# Side-chain replacements in a minibinder against a Limosilactobacillus cyclic nucleotide-binding domain-containing protein

Target sequence: MIKSEAIILSINEVYEAINSDSQVRQLMRTVPLNILERMRVRYFASKQFVLHQDERYDHTYLLVSGRVKVFLNSPSGKQVVLDVYEPGMFLGEQEAIINRPYSASIVNISPVTVLEMANADFVEWT

Starting binder: MRRFRRRYRFLLERAFELGDEAAEEARRAARKFRRLFFRFLRRLPSGRGSRREYREFVEELEQSLIEVLERIINRYERR

Co-folded model of the target and the binder:
Amino acid sequence: MIKSEAIILSINEVYEAINSDSQVRQLMRTVPLNILERMRVRYFASKQFVLHQDERYDHTYLLVSGRVKVFLNSPSGKQVVLDVYEPGMFLGEQEAIINRPYSASIVNISPVTVLEMANADFVEWT
Amino acid sequence: MRRFRRRYRFLLERAFELGDEAAEEARRAARKFRRLFFRFLRRLPSGRGSRREYREFVEELEQSLIEVLERIINRYERR
């Protein structure tokens, strides 16, 4: 398989992911092609997609399929569940725009598909 | 920013310690504010808002959320 065919398959995978949800499709209408080409589709089994409060990450994620639990580990060590996110919601967007560590922890509670983009690309797009 | 996250976590934990009713009110408030952030965020790719305006909006609403949580805690601590 030649490089141009592999690039076409990668872009097709991104388009298929986008088209799986109407909220994602509408949101992605404005993404520049050069940013779209740098995005990656990532797949995670349950509990394998974890982002920790107070840490910084280089990527912003868009949930395309599945569910993610948002929670805090309190100072006493208790887990406080805040929300369950569905497709069309971003992870890390405030932190990318405002340049701060994650304010809450995230773990997927189902298999998920996410679009992964560099923080700089997310900021350029938005 | 660091001040908001520490205060927010403290207030949420406090509300959850006060019982199921206080915890549910606090969770609902946090969810409502988070959904407002997403609603504003969706305006940025189309140019109907700026990142600076988003930053200012988030800062204002985070202060409001702190005040809401403080009111919830005050109401339930008197029981």

All structures and binding effects described here are computed, with nothing measured experimentally.

## Leu41Met/Tyr54Ile/Arg55Leu

The Leu41Met/Tyr54Ile/Arg55Leu mutant ranks worse than the starting binder, which remains the parent sequence. In binder helix 2, residue 41 leaves the target's Phe90 and Glu93 for Ile97 and Thr126. In helix 3, Ile54 lacks the tyrosine's contact with target Gln94, while Leu55 still meets target Ile98. The lost packing may be responsible, but no single replacement can be blamed.

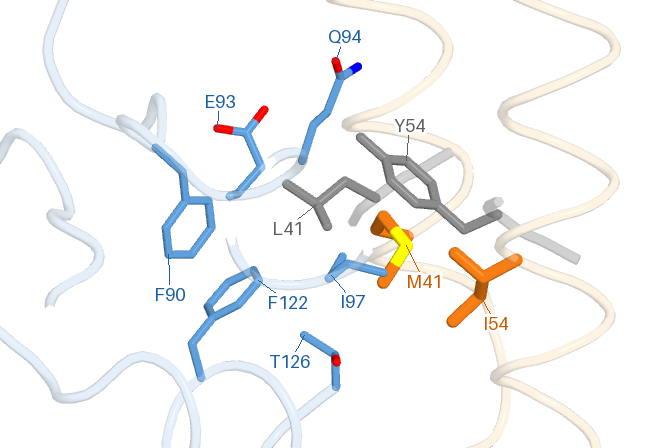
Leu41Met/Tyr54Ile, with old side chains in gray, new ones in orange, and target residues including Phe90, Gln94 and Ile97 in blue. Here and below, any dashes link polar atoms that lie close in one sampled model; a bond that most other predictions lack is treated as absent in the text.

## Arg9Asp

Arg9Asp comes out far behind in the prediction. The helix 1 arginine forms a salt bridge with target Asp54, lies against Leu72 and hydrogen-bonds to the Ser103 backbone. The mutant cannot be placed reliably, plausibly because a short acid repels Asp54 and offers Leu72 little nonpolar surface.

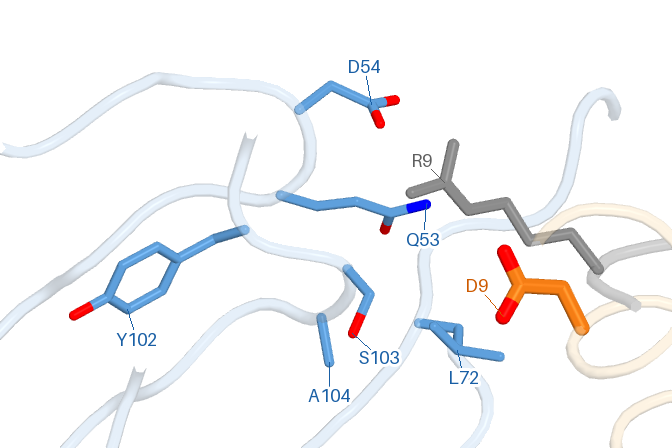
Arg9Asp beside target Asp54, Leu72 and Ser103.

## Glu13Tyr

With Glu13Tyr, the modelled interface improves. Glutamate at this helix 1 position touches only target Ser74, whereas tyrosine covers Leu72 through Pro75, reaches Val80 and hydrogen-bonds to the Asn73 backbone. A broad ring with a polar tip seems well suited to this partly nonpolar surface. The mutant becomes the parent sequence.

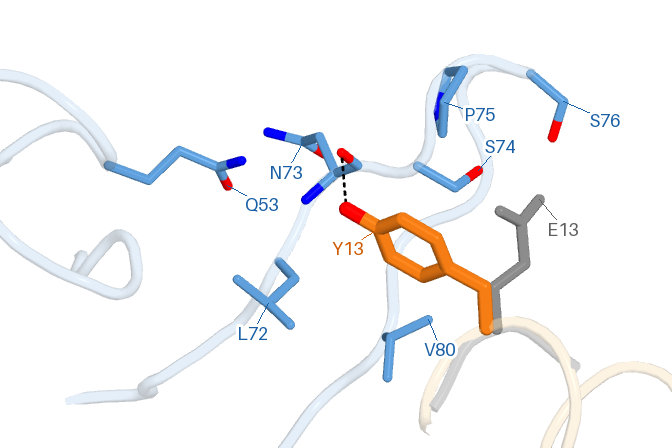
Glu13Tyr with target Leu72, Asn73, Ser74, Pro75 and Val80.

## Arg9Leu/Arg42His/Ser46Ala

Arg9Leu/Arg42His/Ser46Ala scores about level with the parent sequence and is not kept. Leu9 gives up arginine's polar bonds but still rests on target Leu72. In helix 2, His42 keeps target Leu27 and adds Phe90 and a hydrogen bond to the Gly88 backbone, while binder residue 46 has no stable partner either way. Nonpolar packing may suffice at position 9, or the gains may offset a loss there.

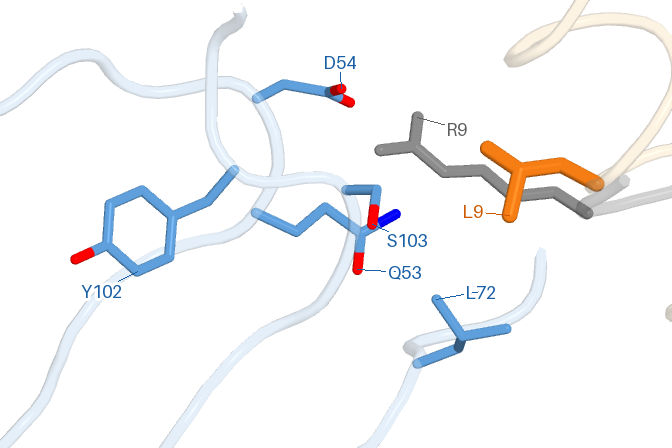
Arg9Leu near target Asp54, Leu72 and Ser103.

## Ala30Phe

Ala30Phe is predicted to weaken binding. The ring reaches target Leu82 and Asp83 from a helix 2 position that had no lasting contact. Farther along that helix, however, Pro45 loses target Trp125 and Thr126, so the added bulk may shift how this binder sits.

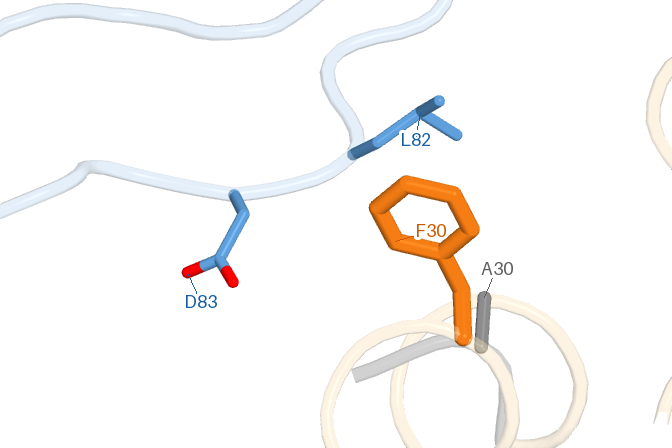
Ala30Phe next to target Leu82 and Asp83.

## Arg9Ser/Arg31Leu/Arg35Tyr

The combination Arg9Ser/Arg31Leu/Arg35Tyr ranks far worse. It removes the salt bridge from binder Arg9 to target Asp54, along with those from Arg31 and Arg35 in helix 2 to target Asp83. No dependable bound arrangement emerges, so lost charge pairing is only a likely explanation, and each replacement's share is unknown.

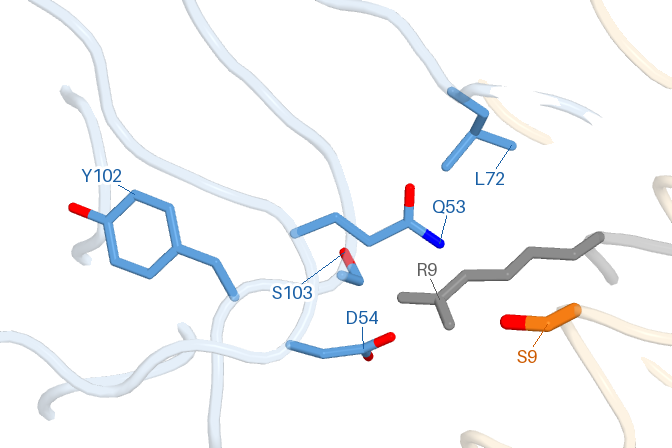
Arg9Ser with target Asp54, Leu72 and Ser103.

## Tyr54Asn

Tyr54Asn scores below the parent sequence. Asparagine keeps target Ile97 and finds a hydrogen bond to the Thr126 backbone, but no longer touches Gln94. Binder Pro45 also separates from target Trp125 and Thr126. A small amide apparently cannot stand in for the ring's packing surface.

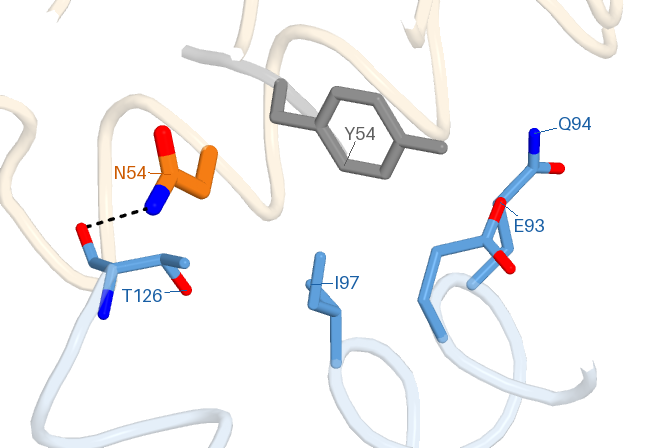
Tyr54Asn among target Gln94, Ile97 and Thr126.

## Leu41Arg

The modelled interface deteriorates with Leu41Arg. Leucine sits against target Phe90 and Glu93, while arginine instead hydrogen-bonds to Thr126, which binder Leu44 and Pro45 stop touching. The charged side chain probably both vacates a nonpolar site and displaces its neighbors.

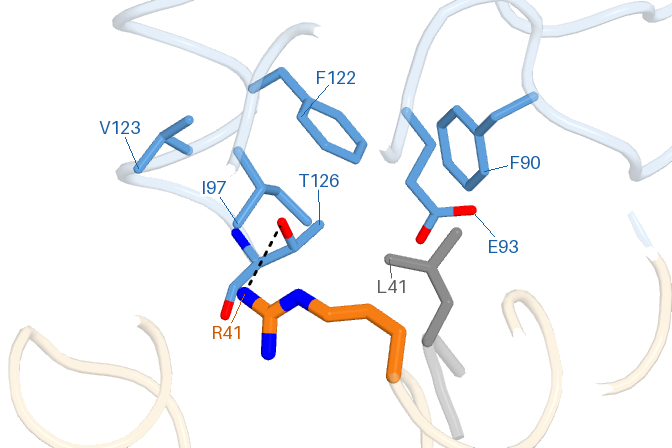
Leu41Arg with target Phe90, Glu93 and Thr126.

## Glu62Asp

Glu62Asp comes out behind in the prediction. The helix 3 glutamate pairs with target Arg100, but aspartate merely grazes target Gln94. Since the charge is unchanged, the likely problem is reach: aspartate is one methylene shorter.

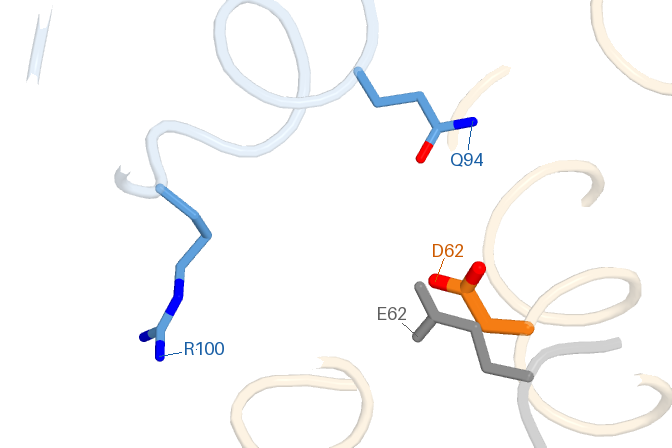
Glu62Asp near target Gln94 and Arg100.

## Arg31Met

Arg31Met leaves the ranking essentially unchanged and is not carried forward. Methionine preserves the packing against target Asp83 without the salt bridge. That charge pair looks dispensable, perhaps because binder Arg35 also pairs with this aspartate.

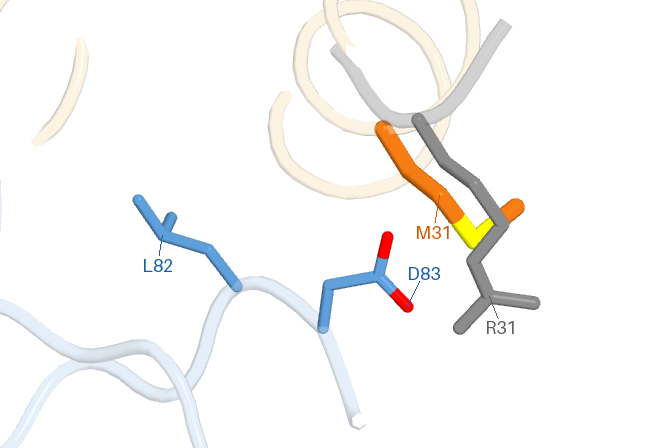
Arg31Met alongside target Leu82 and Asp83.

## Val58Glu

The Val58Glu mutant ranks worse. In helix 3, valine touches target Gln94 and Ile98; glutamate keeps Ile98 and adds a salt bridge to Arg100. Meanwhile, binder Arg5 loses target Asp54 and Ser103, and binder Leu12 loses target Leu82. The new charge pair seems not to repay those losses.

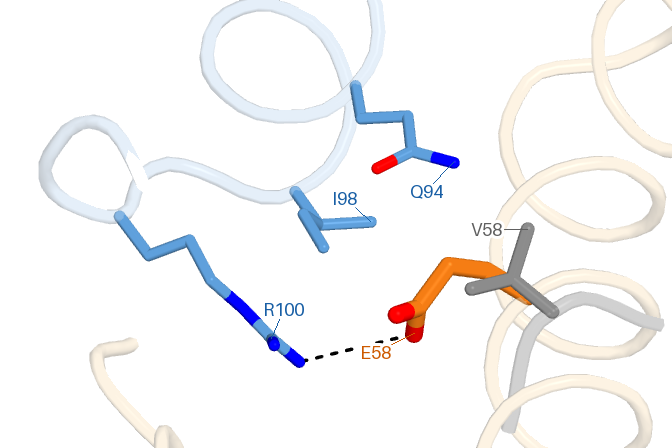
Val58Glu with target Gln94, Ile98 and Arg100.

## Phe16Leu/Glu17Ser/Phe38Leu

Weaker binding is predicted for Phe16Leu/Glu17Ser/Phe38Leu. Leu16 in helix 1 retains target Val80, Leu38 in helix 2 retains target Tyr85 and Met89, and binder residue 17 has no consistent contact before or after. However, binder Leu12 loses target Leu82, and binder Tyr13 loses target Leu72 and Asn73. The larger rings may support that packing, though the three effects cannot be separated.

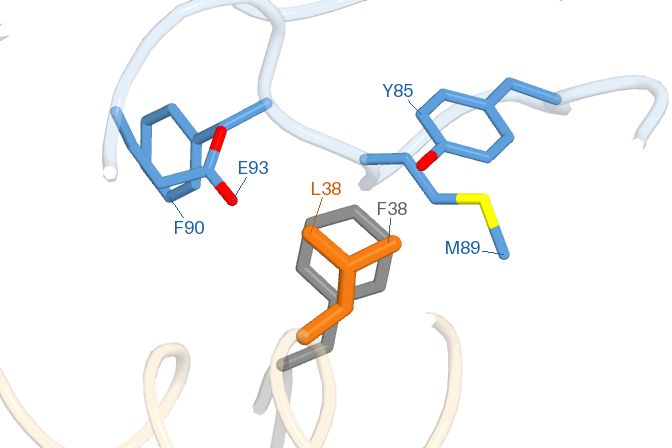
Phe38Leu near target Tyr85, Met89 and Phe90.

## Arg51Tyr

Arg51Tyr scores far below the parent sequence. The helix 3 arginine contacts target Ile97, Val123 and Thr126, hydrogen-bonding to the backbones of the latter two. Tyrosine instead lies against Ile97 and Ile98 and bonds to the Ile97 backbone. Binder Pro45 loses target Trp125 and Thr126, and binder Tyr54 loses target Gln94, suggesting that the rigid ring disturbs the surrounding fit.

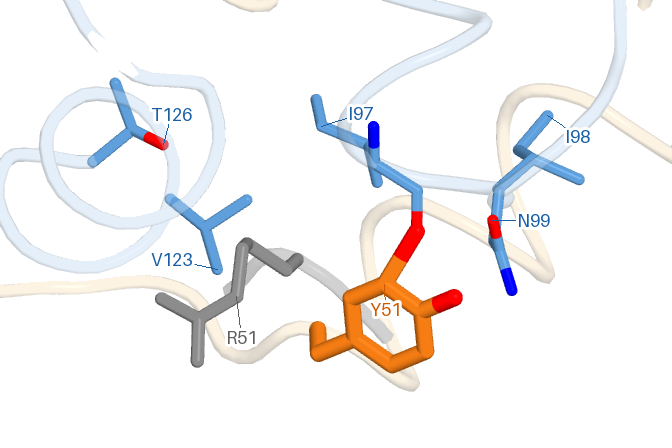
Arg51Tyr among target Ile97, Ile98, Val123 and Thr126.

## Pro45Leu

Pro45Leu is predicted to strengthen binding. Leucine preserves the backbone hydrogen bond to target Thr30 and the contacts with Trp125 and Thr126, and it also reaches Phe90. Nearby, binder Leu41 gains target Phe122. The longer hydrophobic side chain probably fills this aromatic patch more completely. Leu45 joins Tyr13 in the parent sequence.

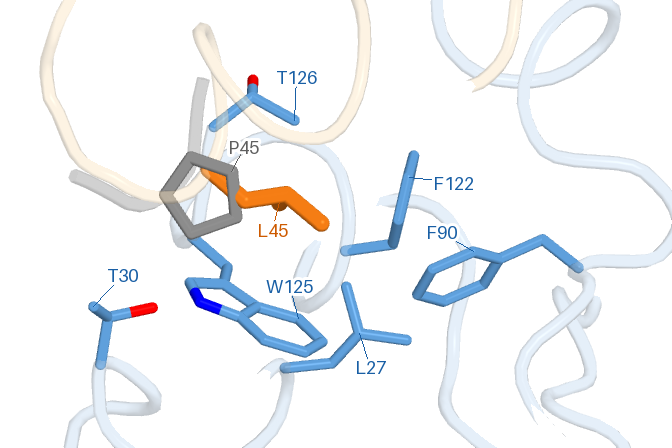
Pro45Leu with target Thr30, Phe90, Phe122, Trp125 and Thr126.

## Tyr54Gln

With Tyr54Gln, the modelled interface deteriorates sharply. Like asparagine, glutamine keeps target Ile97, gives up Gln94 and hydrogen-bonds to Thr126. Binder Arg51 also loses its packing on target Ile97 and its bond to the Val123 backbone. Again, a new hydrogen bond appears a poor trade for the ring.

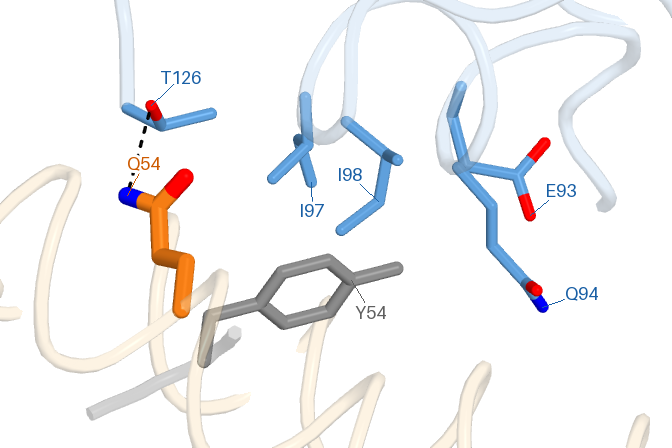
Tyr54Gln beside target Gln94, Ile97 and Thr126.

## Leu45Ser

Leu45Ser ranks far worse. The backbone hydrogen bond to target Thr30 and the Trp125 contact survive, but packing against Phe90 and Thr126 disappears. This supports the inference that nonpolar bulk is what makes leucine useful here.

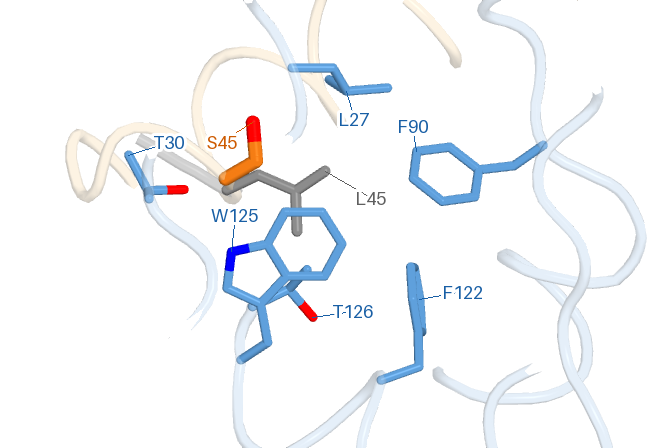
Leu45Ser near target Thr30, Phe90, Trp125 and Thr126.

## Tyr54Arg

The prediction puts Tyr54Arg behind the parent sequence. Arginine touches target Ile97 and Thr126 and hydrogen-bonds to Thr126 and the Val123 backbone, but it too abandons Gln94. Binder Leu44 and Arg51 lose packing on target Thr126 and Ile97, respectively, so the newcomer may be competing with them.

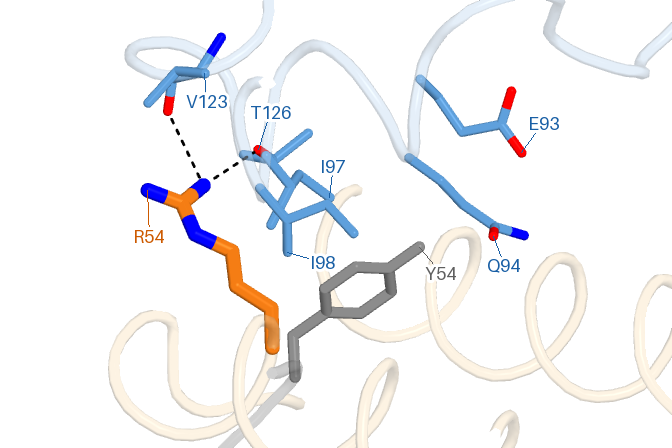
Tyr54Arg with target Gln94, Ile97, Val123 and Thr126.

## Arg51Ile

Arg51Ile roughly ties with the parent sequence, which stays as it is. Isoleucine retains only target Ile97, dropping the packing and hydrogen bonds at Val123 and Thr126. The contacts do not explain why this costs so little, but it suggests that tyrosine's problem here is shape more than missing bonds.

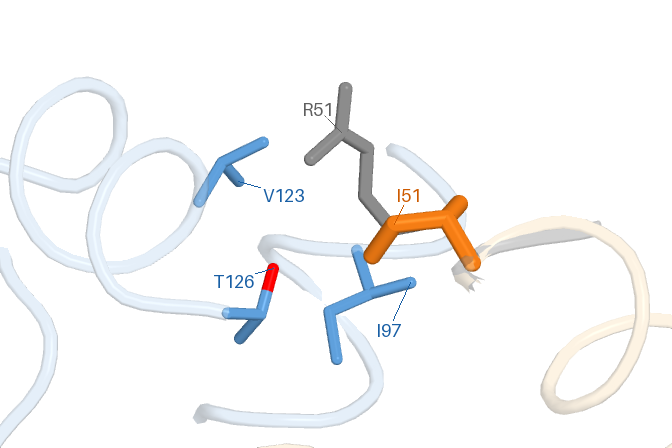
Arg51Ile next to target Ile97, Val123 and Thr126.

## Leu12Val/Ala30Phe/Arg51Lys

Leu12Val/Ala30Phe/Arg51Lys comes out ahead in the prediction and is kept. Val12 in helix 1 adds target Leu72 to the existing Leu82 contact, and binder Phe30 now meets that same Leu82. Binder Lys51 behaves much like arginine, touching target Ile97 and hydrogen-bonding to Val123 and Thr126. The salt bridge to target Asp83 passes from binder Arg31 to Arg34.

Ala30Phe alone ranks worse in an earlier parent sequence, so context may matter. The smaller Val12 could make room for the ring, or Leu45 could steady helix 2, but no mutant isolates the source of the gain.

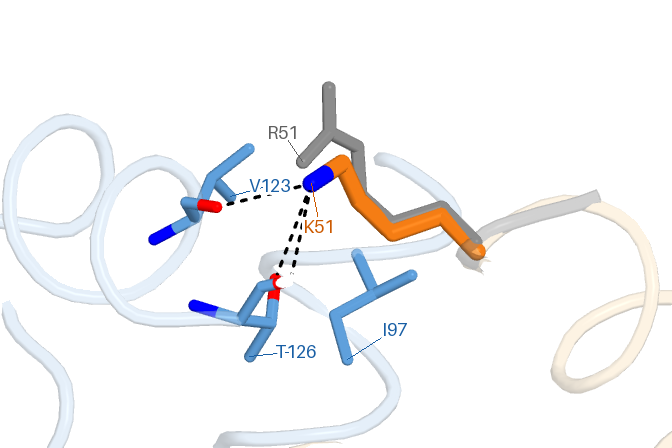
Arg51Lys with target Ile97, Val123 and Thr126.

## What the predictions favor for this target

The best design carries Leu12Val/Glu13Tyr/Ala30Phe/Pro45Leu/Arg51Lys. It ranks far better than the starting binder, and its interface is predicted with confidence.

Final sequence: MRRFRRRYRFLVYRAFELGDEAAEEARRAFRKFRRLFFRFLRRLLSGRGSKREYREFVEELEQSLIEVLERIINRYERR

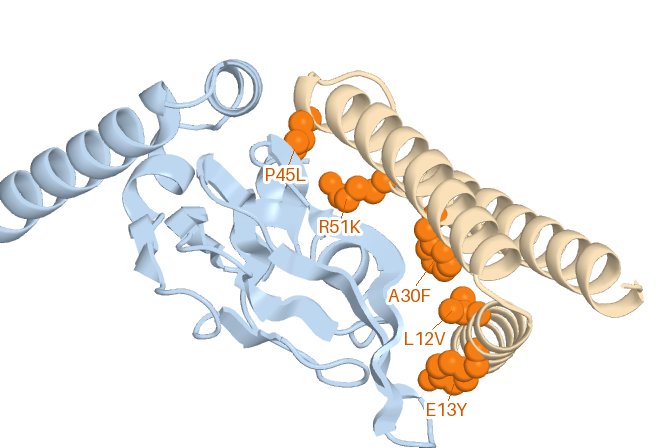
The whole final complex, with the target in pale blue, the binder in pale orange and side chains that differ from the start as orange spheres.

The predictions most clearly favor added packing that preserves neighboring contacts: tyrosine at binder position 13 across the target's Leu72 to Pro75, and leucine at 45 against the target's Phe90 and Trp125. They also favor keeping binder Leu41 on that aromatic patch and binder Tyr54 on target Gln94 and Ile97. Support for the binder's Val12, Phe16, Phe30, Phe38 and Lys51 comes only from combined replacements.

Among the charges, binder position 62 appears to need glutamate's reach to target Arg100. Arginine at 9 suits target Asp54 and Leu72, although leucine is tolerated in one combination. Helix 2 keeps a basic partner for target Asp83, but it need not be Arg31.

On the binder, the predictions argue against aspartate at 9 or 62, arginine at 41, serine at 45, tyrosine at 51, glutamate at 58, and amides or arginine at 54. A new hydrogen bond or salt bridge repeatedly fails to pay off when established packing is lost with it.